User: A lone tyrosine stands out among the aliphatic and polar residues of a helical patch on my target, a MADS-box protein from Desmophyllum pertusum. My binder is a nanobody, numbered sequentially along its chain.

Target: MRKQRNKMAEEAKNIRQTAKGRFTRKRNELIKSIEISGIEIIESNYTSLVEAWSIVESKHDLYTMYLEDEEIEVADEWITNLQDLFAEAKKLKITYVNNITAIEAKERAEAEHRELQKREREQIQRMIDQSLIK

Starting nanobody: EVQLVESGGGLVQAGGSLRLSCVASGIPVEESFLAWYRQPPGNERDWVATIFGDVAIRADSVKGRFTVSRDNAKNTLYLQMNSLEPEDTATYYCWDNKGKIWGQGTLVTVSS

Expert: All structures and binding effects here are computed estimates, untested by experiment. The starting nanobody is our baseline, and it cannot be placed reliably on the target, so its contacts are unknown.

User: Should I expect phenylalanine in place of the binder's Ile57, in CDR2, to leave binding intact or change it?

Expert: Change it, for the worse, the predictions say. The variant's placement is also uncertain, so no contact explains the decline.

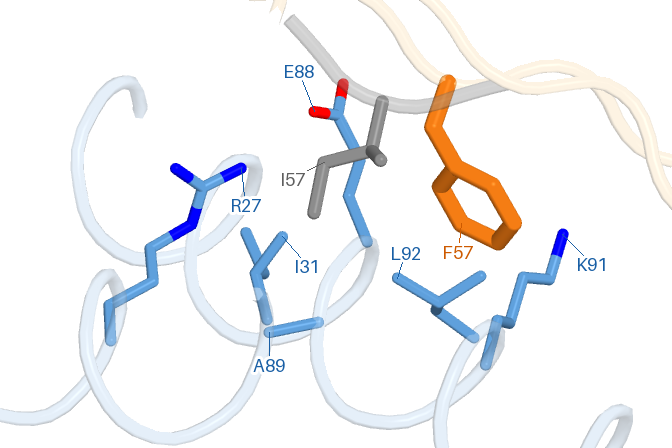
Phenylalanine (orange) in place of Ile57 (gray), with target residues in blue, including Arg27, Ile31 and Glu88. In every panel, a dashed line is a polar contact in that particular model; some don't hold up in repeat predictions, and the text doesn't count them.

User: Give me a call on glutamine in place of Lys100, in CDR3: keep, cut, or indifferent?

Expert: Indifferent; predicted binding is flat, and the baseline stays. Removing this positive charge leaves the pose unresolved.

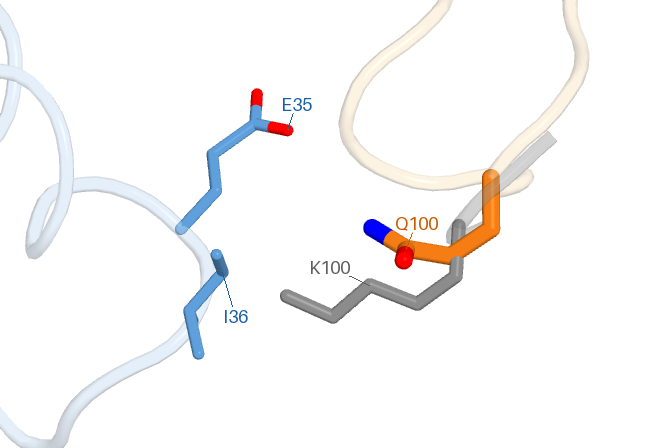
Glutamine in place of Lys100, with target Glu35 and Ile36.

User: What does alanine in place of Phe52, in CDR2, do to binding?

Expert: It weakens predicted binding. Losing a large hydrophobic surface could be the cause, though neither design docks reliably enough to tell.

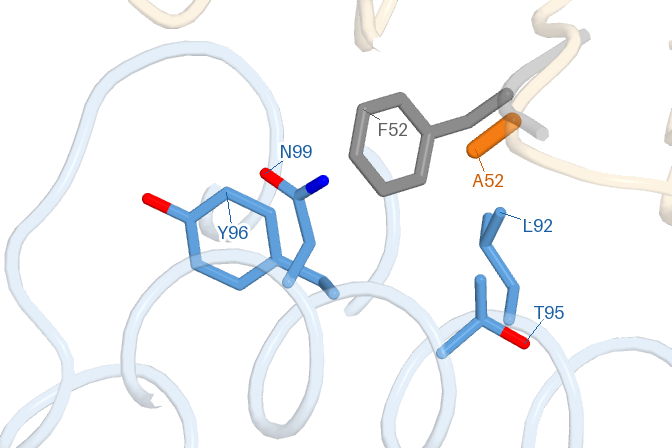
Alanine in place of Phe52, with target Leu92, Thr95, Tyr96 and Asn99.

User: What's asparagine in place of Phe52 likely to do?

Expert: Likely diminish binding, again with no dependable modeled pose. A polar amide seems no substitute for the ring either, so phenylalanine stays.

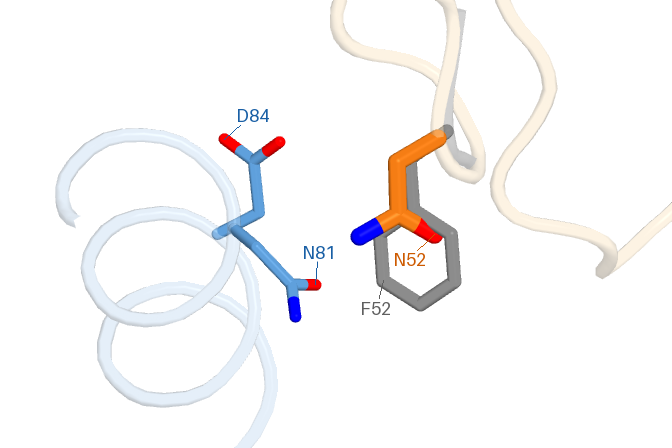
Asparagine in place of Phe52, with the old binder laid onto the new pose and target Asn81 and Asp84.

User: Will the target be bound less tightly with glutamine in place of Asn97, in CDR3?

Expert: No, more tightly by prediction, and a well-defined pose emerges. Gln97 hydrogen-bonds to the target's Tyr96 and to the backbone of its Ile34 and Glu35, while resting against Glu35. The extra methylene probably lets the amide bridge these partners. This becomes the baseline.

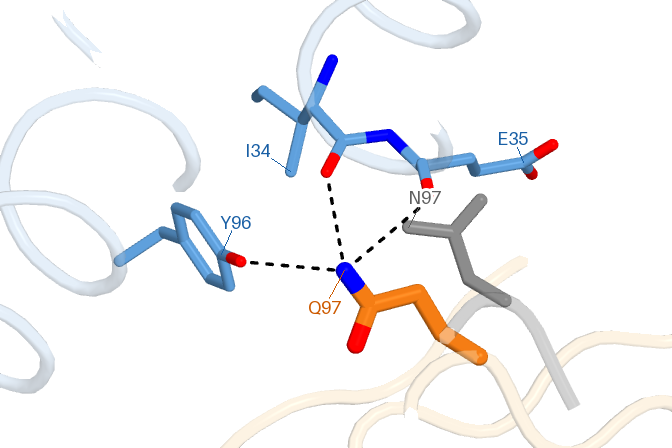
Glutamine in place of Asn97, with target Ile34, Glu35 and Tyr96.

User: The binder's Lys100 now hydrogen-bonds to the backbone of target Glu35. If you tried isoleucine there, what would you anticipate?

Expert: Essentially no change in predicted binding, so lysine stays. Isoleucine makes no lasting contact, and Gln97 stops resting against Glu35, while the binder's Lys63 gains contact with target Asp84. The lost hydrogen bond appears dispensable.

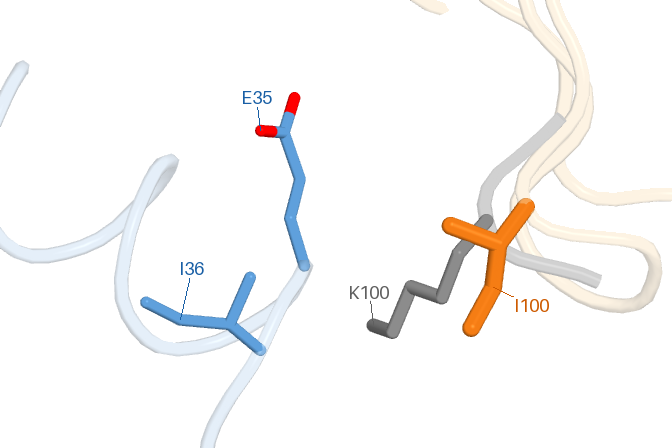
Isoleucine in place of Lys100, with target Glu35 and Ile36.

User: Phe33, in CDR1, lies against target Ile34, Glu35, Leu92 and Tyr96. Should I expect leucine in its place to leave binding intact or change it?

Expert: Change it, for the better, in the predictions. Leu33 retains only Glu35 and Tyr96. Elsewhere, the binder's Ile57 loses target Leu92, and its Lys63 loses target Asn81. Those losses don't explain the gain, though a smaller hydrophobic residue may fit more comfortably. Leu33 joins the baseline.

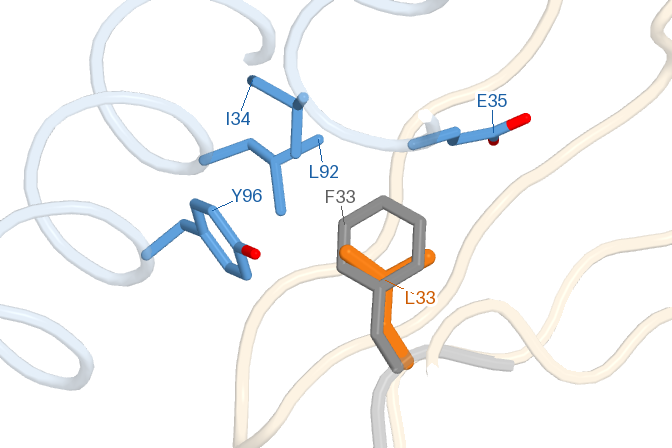
Leucine in place of Phe33, with target Ile34, Glu35, Leu92 and Tyr96.

User: Ile57 touches target Arg27, Ile31, Glu88 and Ala89. Alanine in its place: keep, cut, or indifferent?

Expert: Keep; predicted binding improves, making this the baseline. Ala57 touches only Glu88, but the backbone of binder Arg58 now hydrogen-bonds to that glutamate. The binder's Thr50 meets target Leu92 as Phe52 leaves it, and Lys63 regains target Asn81. Less bulk plausibly lets CDR2 settle against the helix.

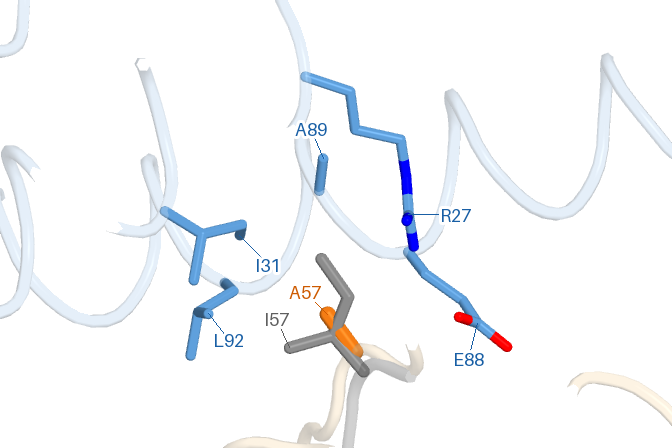
Alanine in place of Ile57, with target Arg27, Ile31, Glu88, Ala89 and Leu92.

User: What does histidine in place of Ala57, with its one contact to target Glu88, do to binding?

Expert: It weakens predicted binding sharply, and the nanobody can no longer be placed reliably. The ring probably needs more room than this spot offers.

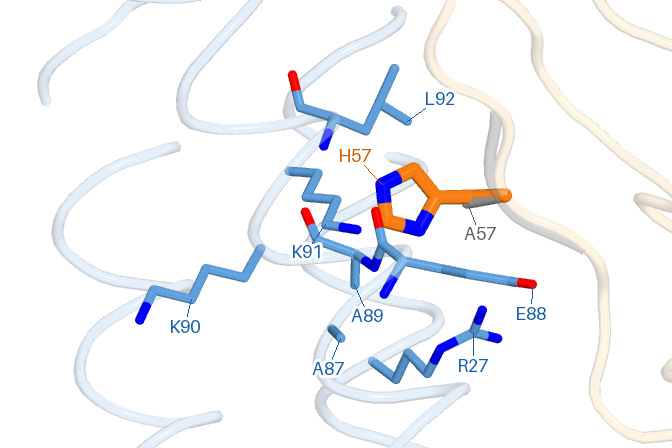
Histidine in place of Ala57, laid onto the earlier design's pose, with target residues including Arg27, Glu88 and Leu92.

User: Phe52 sits against target Thr95, Tyr96 and Asn99. What's leucine in its place likely to do?

Expert: Likely nothing to predicted binding, so the baseline stands. Leucine holds Thr95 and Tyr96 but loses Asn99, and the binder's Gln97 stops leaning on Tyr96. Given the earlier alanine and asparagine results, hydrophobic bulk may matter more here than aromaticity.

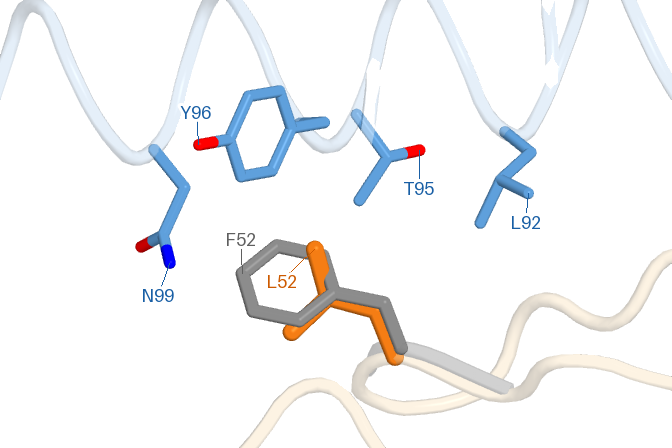
Leucine in place of Phe52, with target Leu92, Thr95, Tyr96 and Asn99.

User: Will the target be bound less tightly with leucine in place of Ala57, beside target Glu88?

Expert: Yes, far less tightly, by prediction. Leucine reaches target Ile31, Glu88 and Leu92, and the binder's Phe52 regains Leu92, but Arg58 loses its backbone hydrogen bond to Glu88. Bulk here seems to prop the backbone away, consistent with isoleucine, phenylalanine and histidine also faring poorly. Added contacts need not mean a better fit.

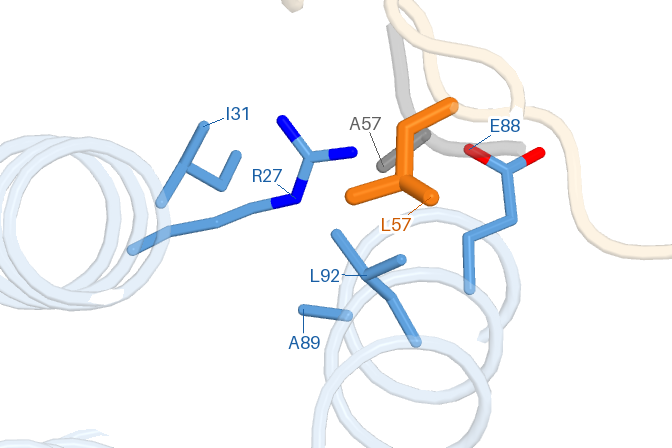
Leucine in place of Ala57, with target Arg27, Ile31, Glu88, Ala89 and Leu92.

User: Ala56, in CDR2, only grazes target Glu88. If you tried threonine in its place, what would you anticipate?

Expert: Essentially no change in computed binding, so alanine stays. Threonine just skims Glu88 too, suggesting this side chain points largely away from the interface.

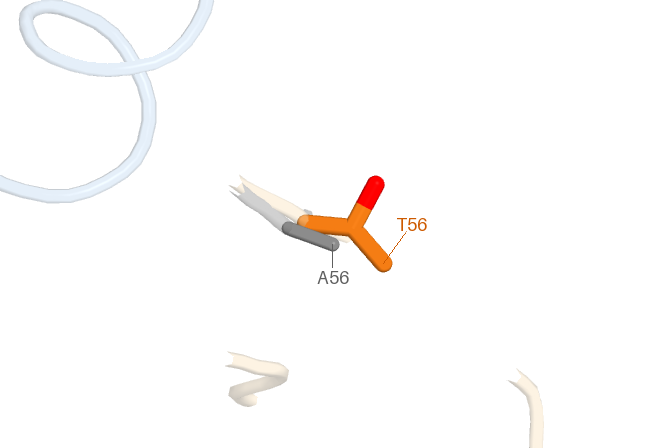
Threonine in place of Ala56, with no target residue near enough to draw.

User: Val55, also in CDR2, nestles against target Lys91, Leu92 and Thr95. Should I expect alanine in its place to leave binding intact or change it?

Expert: Change it, for the better, as modeled. Alanine keeps all three contacts, and the backbone of binder Asp54 gains a hydrogen bond to Lys91. Trimming the branched side chain probably lets the loop approach more closely. This is the new baseline.

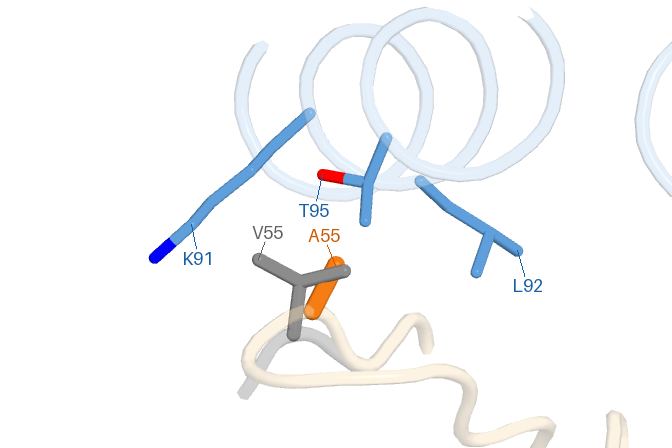
Alanine in place of Val55, with target Lys91, Leu92 and Thr95.

User: Give me a call on valine in place of Ala56, at the fringe of target Glu88: keep, cut, or indifferent?

Expert: Indifferent; predicted binding is flat, and alanine stays. Valine still only brushes Glu88. The binder's Asp54 gains a salt bridge with target Lys91, and Ala57 reaches target Leu92, without evident benefit.

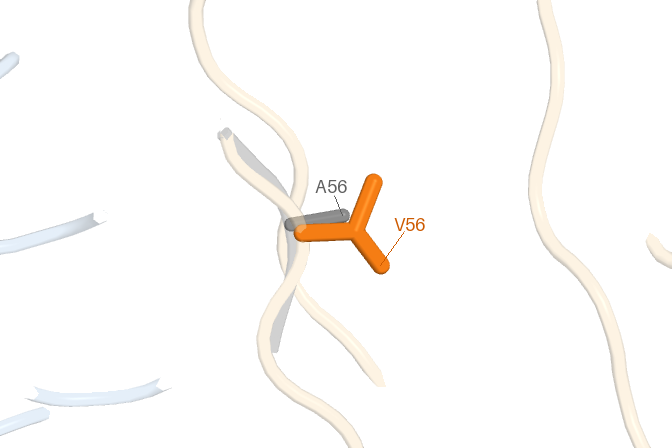
Valine in place of Ala56, with no target residue near enough to draw.

User: Lys100 now makes only glancing contact with target Glu35. What does arginine in its place do?

Expert: Nothing notable; predicted binding holds steady, so lysine remains. Arginine just grazes target Ile36. With glutamine and isoleucine also making no difference, this position looks peripheral.

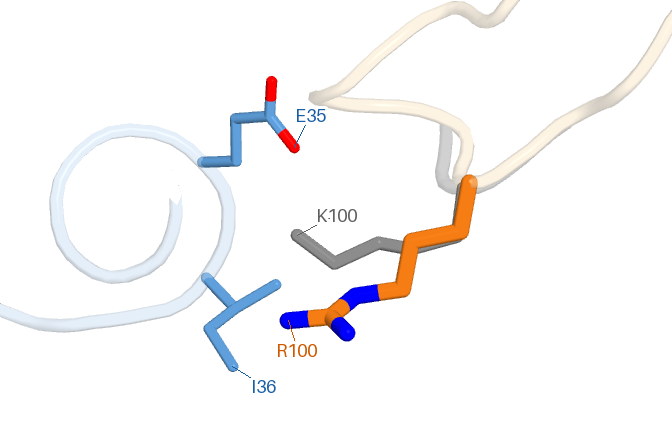
Arginine in place of Lys100, with target Glu35 and Ile36.

User: Which design comes out best overall?

Expert: The one carrying Leu33, Ala55, Ala57 and Gln97. It has a well-defined modeled interface and is predicted to bind far better than the start.

Final nanobody: EVQLVESGGGLVQAGGSLRLSCVASGIPVEESLLAWYRQPPGNERDWVATIFGDAAARADSVKGRFTVSRDNAKNTLYLQMNSLEPEDTATYYCWDQKGKIWGQGTLVTVSS

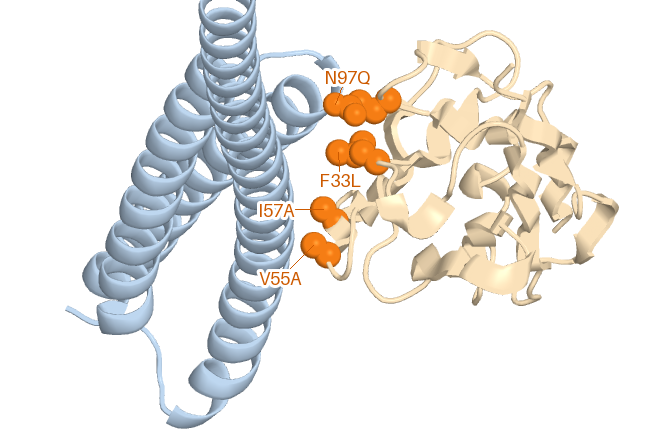
The final complex, with the target pale blue, the binder pale orange and side chains differing from the start as orange spheres.

User: So what does this target want from a binder?

Expert: Around the target's Tyr96, the predictions favor leucine over phenylalanine at binder position 33, a large hydrophobic residue at 52, and glutamine at 97, whose amide links that tyrosine to the backbone of target Ile34. Along the target's Glu88, Lys91 and Leu92, they favor alanine at 55 and 57, with the CDR2 backbone close enough to hydrogen-bond.

Unvaried residues complete the modeled interface. The binder's Tyr37 and Thr50 hydrogen-bond to target Glu35, Trp95 lies against that glutamate, and Trp47 covers target Ile31. Binder Arg58, Asp60 and Lys63 form salt bridges with target Glu88, Lys20 and Asp84, respectively.

Binder positions 56 and 100 tolerate every substitution tried. The predictions argue against small or polar residues at 52 and, most strongly, against bulk at 57.